Engineer: The target is a bacterial pyridoxamine 5'-phosphate oxidase N-terminal domain-containing protein: MTDIDALTNKSKKVIDTIEYIDLATITEDGKPWNSPLWFVRDDKYNLYFYSPKYTQHSENIRNNGNGFVVIYDSRAPEGTGFGVYMTVEVKELNTVSEVDEALKWVYKKKKKKRTPQEFLGNSPRRIYKVTPKEAWVNDAELKNGFYLDYRIPIKLT

The starting design is a 63-residue minibinder: GLEDLTEEELEDIIKDQEQFVREYSEMARNGVFPEKERKYFARLAEDAAEFAEEAKEELRKLR

Folding the sequences together gives this model.
């Protein structure tokens, strides 16, 4: 029997050790766009990153906040891989309150304090919040020597 | 807004935005990038310059 709690805990370890997400967004004309982005998480497993406000993924997010995230160790040997997959809603944060909350996580380990104003108004940068909707794993160890390209549903919280 | 910030916070913003103006302006002129990206860089440089001026105005109000 598959132990979903064990898979969920393994997923949380991946999220805590891998420094980049691969975020899929949708262009205005409906095409895929992928962006590897450095990120942090909060205690509810929302993810945060910052970006210039005029990038392709920033424009995609403002037009359509639906996205998809993959987190995995790209250096894992073949046959040993473990991936975390999520449908997500991505929001460009646009209030002082939202940005101030995100900054608690984005600069958690940094000595220099940033102010919300540095990510609002005429600032060229924004903070983005990634909210997971559905989540899955694909764990090579569960394949018992047979490769299956499928995903097992999990709940991160 | 910017009126809530300390002198040090405003000075840091000005320094950062002036660097962004230089870097984004240079990228806006770099032919390696397609036209759409060069327009993005130009807008970022314009916004950074305006943001720096807003911070300078608030800094001038401090005594």
């Amino acid at each position: 029997m598959t132990d979903i709690d064990a898979l969920t805990n393994k997923s949380k370890k991946v999220i805590d050790t891998i420094e980049y997400i691969d975020l899929a967004t949708i262009t205005e004309d409906g095409k895929p766009w992928n962006s590897p982005l450095w990120f942090v998480r909060d205690d509810k497993y929302n993810l945060y990153f910052y970006s210039p406000k005029y990038t392709q993924h920033s424009e995609n997010i403002r037009n359509n906040g639906n996205g998809f995230v993959v987190i995995y160790d790209s250096r894992a040997p073949e046959g040993t891989g473990f991936g975390v997959y999520m449908t997500v809603e991505v929001k460009e944060l646009n209030t002082v309150s939202e940005v101030d909350e995100a900054l608690k996580w984005v600069y958690k380990k940094k000595k220099k304090k940033r102010t919300p104003q540095e990510f609002l108004g005429n600032s060229p940068r924004r903070i983005y919040k990634v909210t997971p909707k559905e989540a899955w794993v694909n764990d090579a160890e569960l394949k018992n020597g047979f490769y299956l390209d499928y995903r097992i549903p999990i709940k991160l919280t | 807004g910017l009126e809530d910030l300390t002198e040090e916070e405003l000075e840091d913003i000005i320094k950062d935005q002036e660097q962004f103006v230089r870097e984004y302006s240079e990228m806006a002129r770099n032919g390696v990038f397609p036209e759409k990206e060069r327009k993005y860089f130009a807008r970022l440089a314009e916004d950074a310059a305006e943001f720096a001026e807003e911070a300078k105005e608030e800094l001038r109000k401090l005594r």

Where do they meet?

Analyst: The binder's opening loop and helix 1 lie along the target stretch from Lys112 to Arg125. Helix 2 shares that stretch and also reaches target residues from Pro52 to Glu59. All structures and binding effects here are computed predictions, not experimental measurements.

Engineer: Binder Leu2 touches target Gln117, Tyr40 rests against target Tyr54, Thr55 and Glu59, and Glu54 hydrogen-bonds to target Asn122. Is Leu2Tyr+Tyr40Phe+Glu54Lys predicted to bind more poorly than the start?

Analyst: Yes, far more poorly. No reliable binding arrangement emerges, and the three mutations' effects cannot be separated. The start remains the parent sequence.

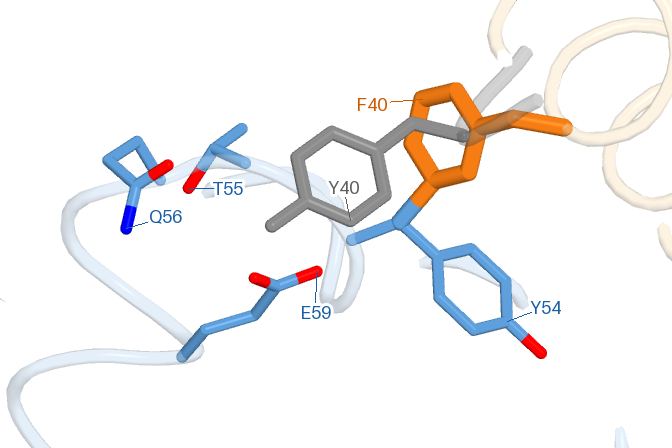
Binder Tyr40Phe beside target Tyr54, Thr55, Gln56 and Glu59, with the old side chain gray, the new one orange and target residues blue. Dashes in these pictures mark polar contacts in a single prediction; the text follows the consensus of the predictions, so the two can differ.

Engineer: Binder Glu50, in helix 2, touches and hydrogen-bonds to target Asn122. Would Glu50Thr be a gain or a loss?

Analyst: A predicted gain, so it enters the parent sequence. Threonine keeps the contact without the hydrogen bond. Perhaps a short, neutral side chain costs less to bury there than a flexible, charged one.

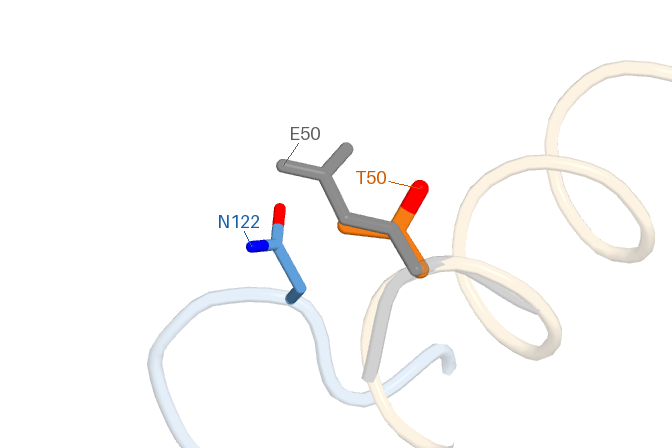
Binder Glu50Thr beside target Asn122.

Engineer: Binder Asp12 grazes target Lys112, while Gln17 skims target Pro124 and Ala48 sits against it. Does Asp12Glu+Gln17Val+Ala48Phe outperform the parent sequence?

Analyst: No, it is predicted to underperform badly, with no dependable placement. Phenylalanine may crowd the proline, though this candidate does not isolate that mutation.

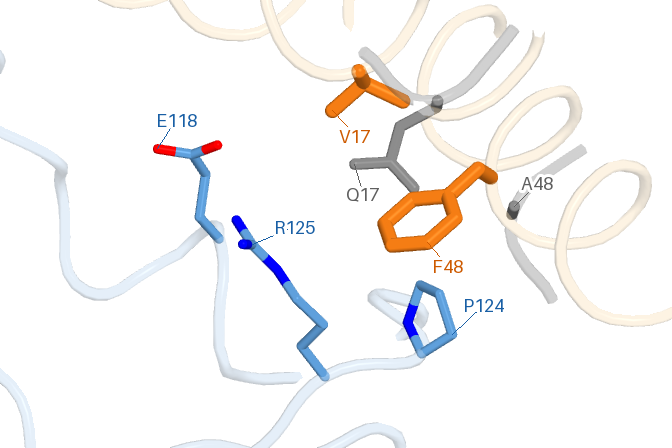
Binder Ala48Phe+Gln17Val near target Glu118, Pro124 and Arg125.

Engineer: Binder Leu2, Ile13 and Thr50 contact target Gln117, Glu118 and Asn122, respectively. Is Leu2Tyr+Ile13Val+Thr50Leu a poorer binder?

Analyst: Yes, much poorer in the predictions, and its position on the target is uncertain. Three contacting side chains change shape together, so any could be responsible.

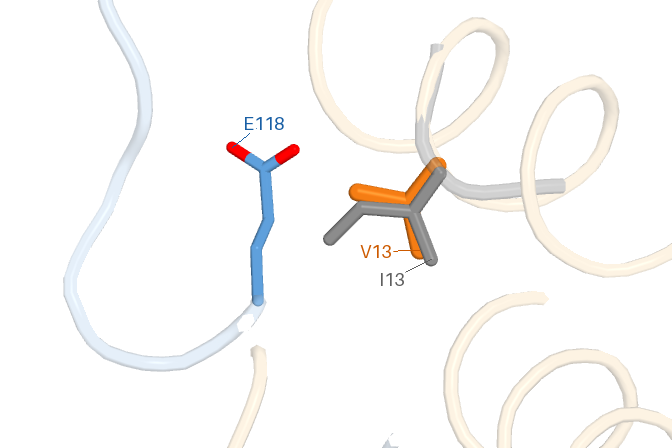
Binder Ile13Val, overlaid on the parent sequence's pose, beside target Glu118.

Engineer: Would Ile13Lys alone, where helix 1 leans on target Glu118, be a gain or a loss?

Analyst: A large predicted loss, with no convincing complex. Although lysine could pair with glutamate, this spot probably depends on isoleucine's branched, nonpolar shape.

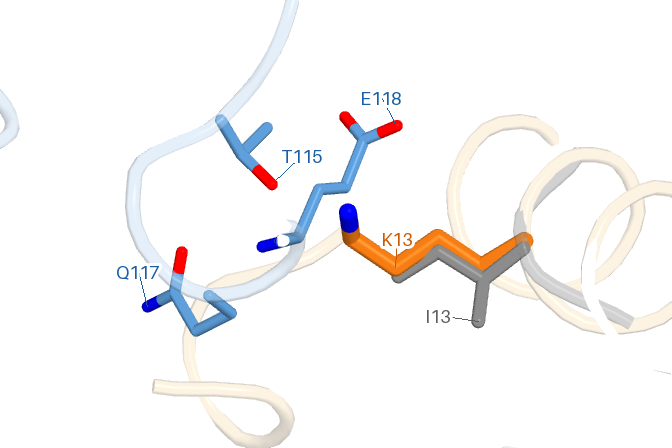
Binder Ile13Lys, overlaid on the parent sequence's pose, near target Thr115, Gln117 and Glu118.

Engineer: Binder Phe20 covers target Pro124 and Arg125. Binder Tyr40 and Arg43 meet target Tyr54, with Tyr40 also reaching Thr55 and Glu59. Does Phe20Leu+Tyr40Phe+Arg43Leu outperform the parent sequence?

Analyst: No, its predicted binding is far worse, and its contacts are unresolved. Packing around the target's proline or tyrosine may suffer, but no single mutation can be blamed.

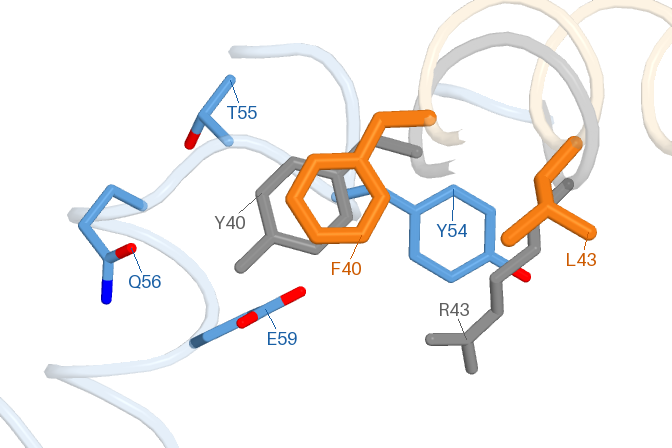
Binder Tyr40Phe+Arg43Leu beside target Tyr54, Thr55, Gln56 and Glu59.

Engineer: Binder Asp12, in helix 1, only brushes target Lys112. Is Asp12Gln a poorer binder?

Analyst: No, it is predicted to be equivalent, and Asp12 stays. Glutamine rests against that lysine, and binder Asp47 adds contact with target Tyr54. The negative charge at position 12 seems dispensable.

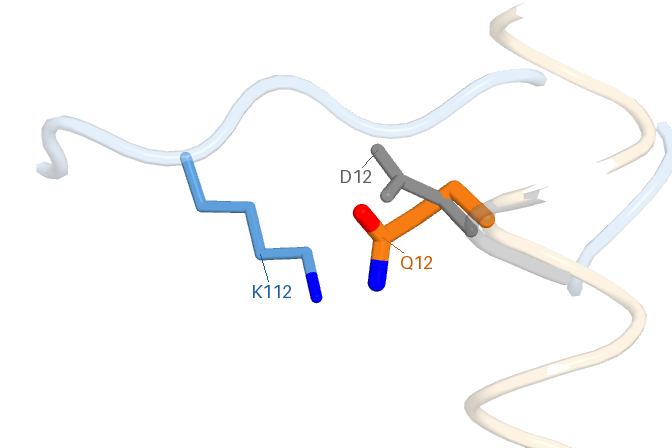
Binder Asp12Gln beside target Lys112.

Engineer: Leu5, in the binder's opening loop, nestles against target Thr115 and Gln117. Would Leu5Arg be a gain or a loss?

Analyst: A large computed loss, leaving no trustworthy arrangement. A long, charged side chain probably suits this close contact poorly.

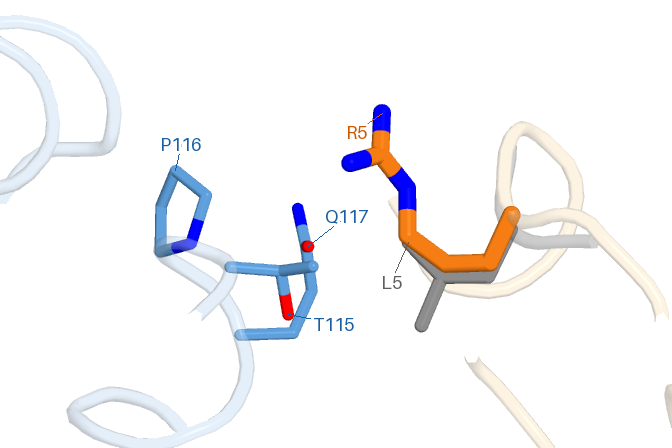
Binder Leu5Arg near target Thr115, Pro116 and Gln117.

Engineer: Does Leu5Phe, at that same contact, outperform the parent sequence?

Analyst: No, it is predicted to fall far short, again without a clear placement. Since both a charged and an aromatic replacement fare badly, leucine's size and shape likely matter beyond its hydrophobicity.

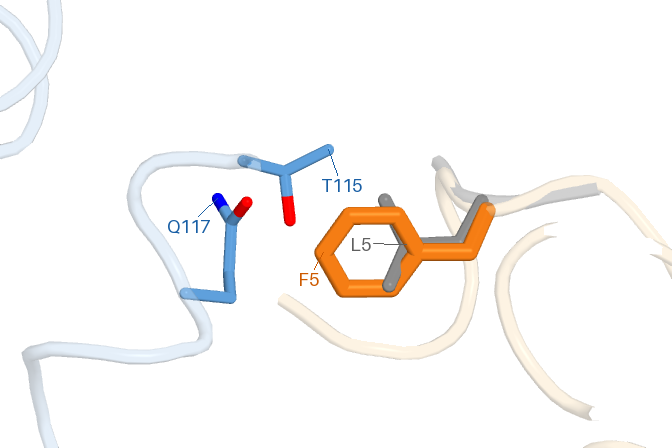
Binder Leu5Phe beside target Thr115 and Gln117.

Engineer: Binder Gln17, in helix 1, just reaches target Pro124. Is Gln17Asn a poorer binder?

Analyst: No, it is predicted to bind better and becomes the parent sequence. Asparagine keeps the amide on a shorter side chain and still only grazes the proline, so the contacts do not explain the gain.

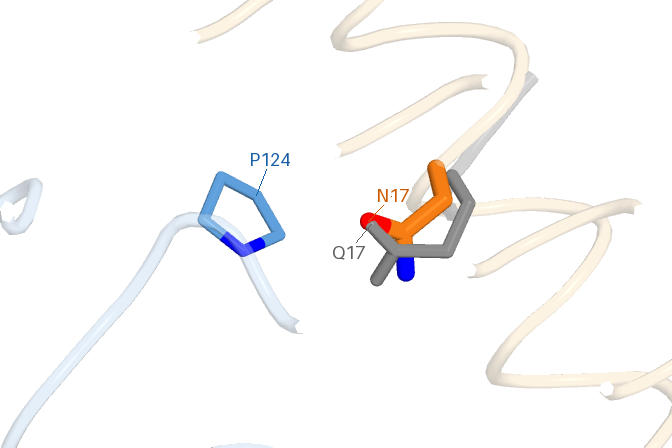
Binder Gln17Asn beside target Pro124.

Engineer: Binder Glu54, in helix 2, lies against target Asn122 and hydrogen-bonds to it. Would Glu54Asn be a gain or a loss?

Analyst: A predicted loss. The hydrogen bond survives, but the packing goes. Binder Leu2 also loses contact with target Gln117, and binder Tyr40 with target Glu59. Glutamate's longer reach may help seat the binder.

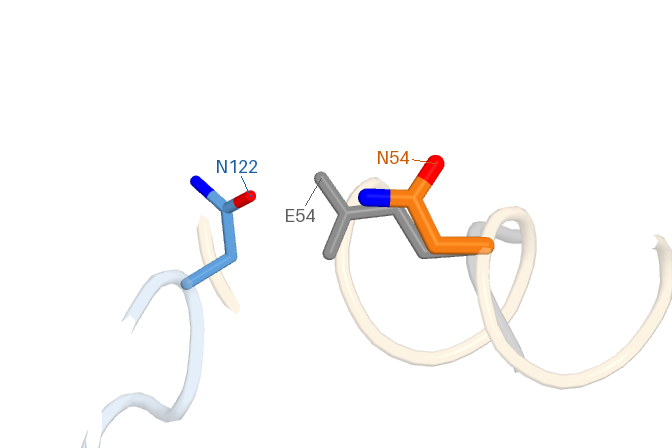
Binder Glu54Asn beside target Asn122.

Engineer: Binder Glu9 touches target Thr115, and Tyr40 spans target Tyr54, Thr55, Gln56 and Glu59. Binder Asp47 forms a salt bridge with target Lys53 and a hydrogen bond with Tyr54. Does Glu9Gln+Tyr40Asp+Asp47Ser outperform the parent sequence?

Analyst: Yes, it is predicted to, and all three carry forward. Gln9 retains its contact. Asp40 still touches target Tyr54 but sits near the like-charged Glu59, while binder Lys36 trades its hydrogen bond to target Gln56 for a salt bridge with that glutamate. Ser47 hydrogen-bonds to target Lys53 and the Asn122 backbone, and touches Pro124. A small hydroxyl linking both target stretches may help, but the credit belongs to the combination.

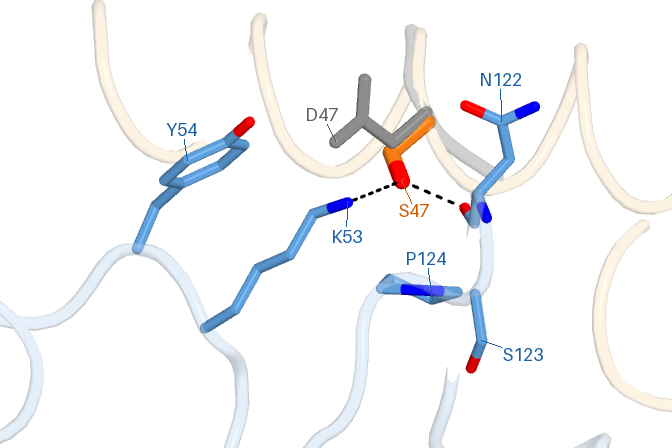
Binder Asp47Ser among target Lys53, Tyr54, Asn122, Ser123 and Pro124.

Engineer: Binder Ala55, in helix 2, has no lasting target contact. Is Ala55Ser a poorer binder?

Analyst: No, the prediction is equivalent, so alanine stays. Serine also leaves the target alone, which probably explains the indifference.

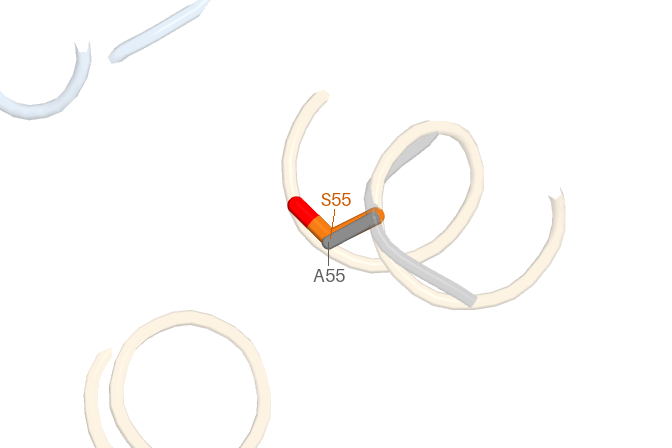
Binder Ala55Ser, with no target residue close enough to draw.

Engineer: Binder Gln9 touches target Thr115, Asp16 lies near the like-charged target Glu118, and Leu44 fits among target Pro52, Tyr54 and Pro124. Would Gln9Met+Asp16Leu+Leu44His be a gain or a loss?

Analyst: A large predicted loss, with no reliable complex. Polar histidine may fit poorly among those rings, although the other mutations could contribute.

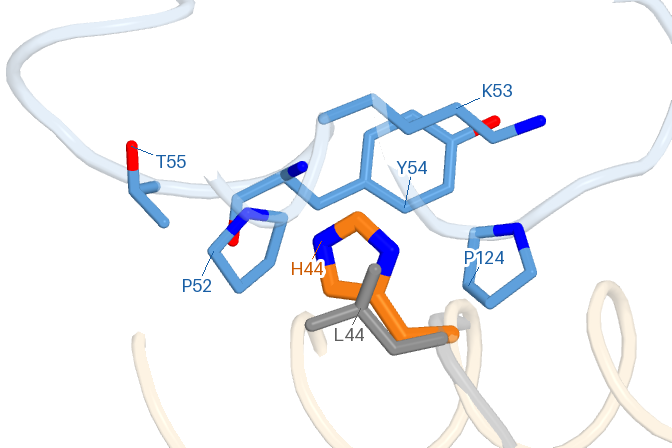
Binder Leu44His, overlaid on the parent sequence's pose, near target Pro52, Tyr54 and Pro124.

Engineer: Binder Ser25, in helix 1, does not consistently touch the target. Does Ser25Thr outperform the parent sequence?

Analyst: No, they are predicted to perform alike, and serine stays. The added methyl group apparently finds nothing on the target to engage.

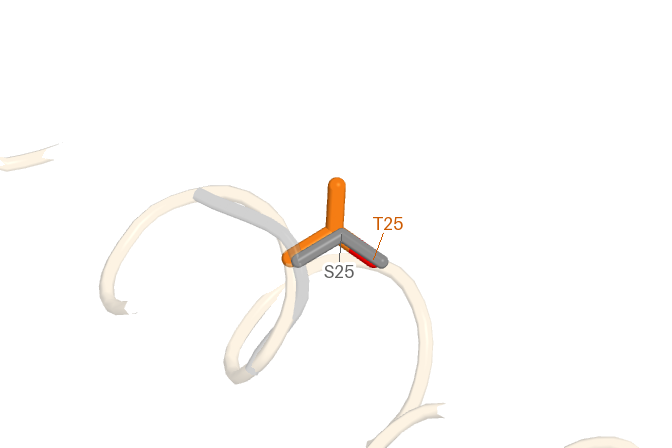
Binder Ser25Thr, with no target residue in drawing range.

Engineer: Neighboring binder Glu26 also lacks a stable target contact. Is Glu26Ala a poorer binder?

Analyst: No, its computed binding is about equal, and it is not adopted. Alanine gains no contact, and the charge appears unimportant to the interface.

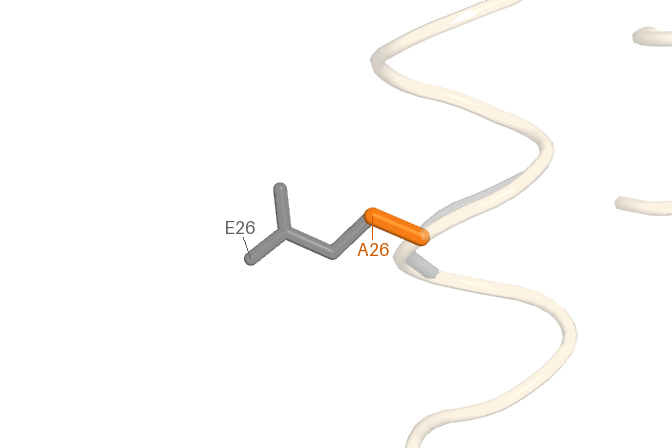
Binder Glu26Ala, with no target residue near enough to show.

Engineer: Phe33, in the loop between the binder's helices, has no regular partner on the target. Would Phe33Tyr be a gain or a loss?

Analyst: Neither, by prediction, so phenylalanine remains. Tyrosine finds no partner either, presumably leaving the interface unchanged.

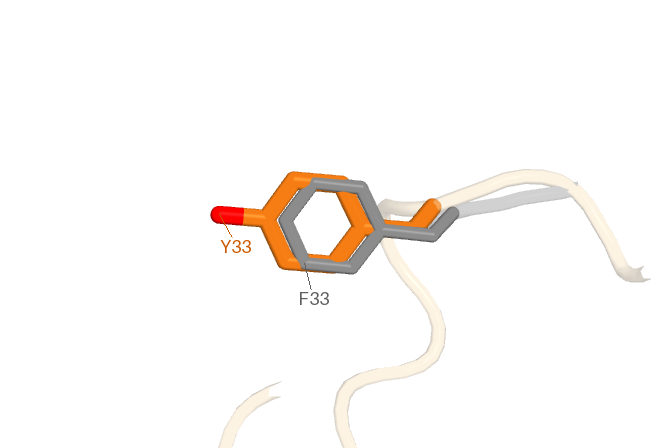
Binder Phe33Tyr, with no target residue close enough to appear.

Engineer: In helix 2, Asp40 touches target Tyr54, Leu44 meets target Pro52, Tyr54 and Pro124, and Ala48 abuts that last proline. Does Asp40Thr+Leu44Phe+Ala48Asn outperform the parent sequence?

Analyst: No, it is predicted to underperform by a wide margin, and it sits differently. Thr40 has no persistent contact, Phe44 lies against target Glu118, and Asn48 hydrogen-bonds to target Arg114. Larger side chains may push the helix off Pro124, though none is isolated here.

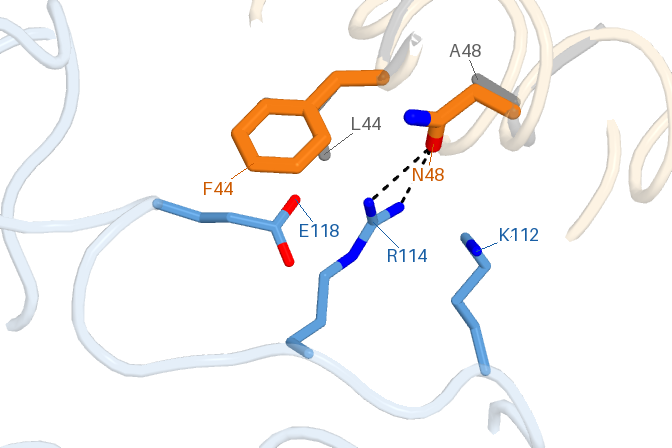
Binder Leu44Phe+Ala48Asn near target Lys112, Arg114 and Glu118, with the old binder overlaid on the new pose.

Engineer: Which design comes out best overall?

Analyst: The one carrying Glu9Gln+Gln17Asn+Tyr40Asp+Asp47Ser+Glu50Thr, with a confidently modelled interface and far better predicted binding than the start: GLEDLTEEQLEDIIKDNEQFVREYSEMARNGVFPEKERKDFARLAESAATFAEEAKEELRKLR

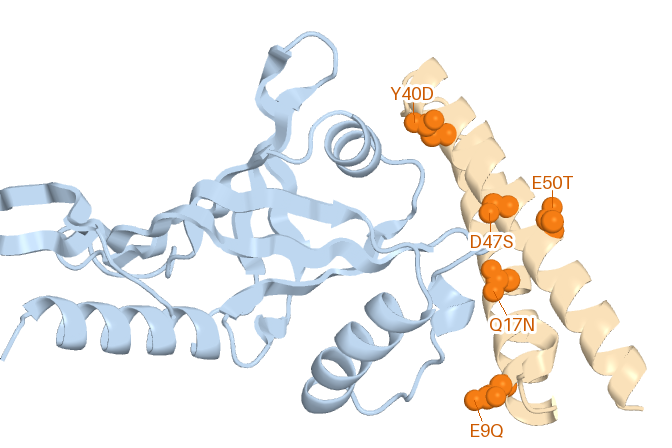
The final complex, with the target pale blue, the binder pale orange and side chains that differ from the start as orange spheres.

Engineer: What does this target want from a binder?

Analyst: The predictions favor closely fitting nonpolar side chains. Single mutations support binder Leu5 against target Thr115 and Gln117, and binder Ile13 against target Glu118. Binder Phe20, Leu44 and small Ala48 surround target Pro124, though they change only in combinations. Binder Phe51, never varied, covers target Glu118, Asn122 and Ser123.

Around target Asn122, they favor polar binder side chains: short threonine at 50, longer glutamate at 54, and serine at 47 in company with Gln9 and Asp40. Asparagine is preferred to glutamine at binder position 17, while the mutations tried at 12, 25, 26, 33 and 55 make little difference.

In the binder, the predictions argue against arginine or phenylalanine at 5, lysine at 13 and asparagine at 54, and more tentatively against rings at 44 or extra bulk at 48.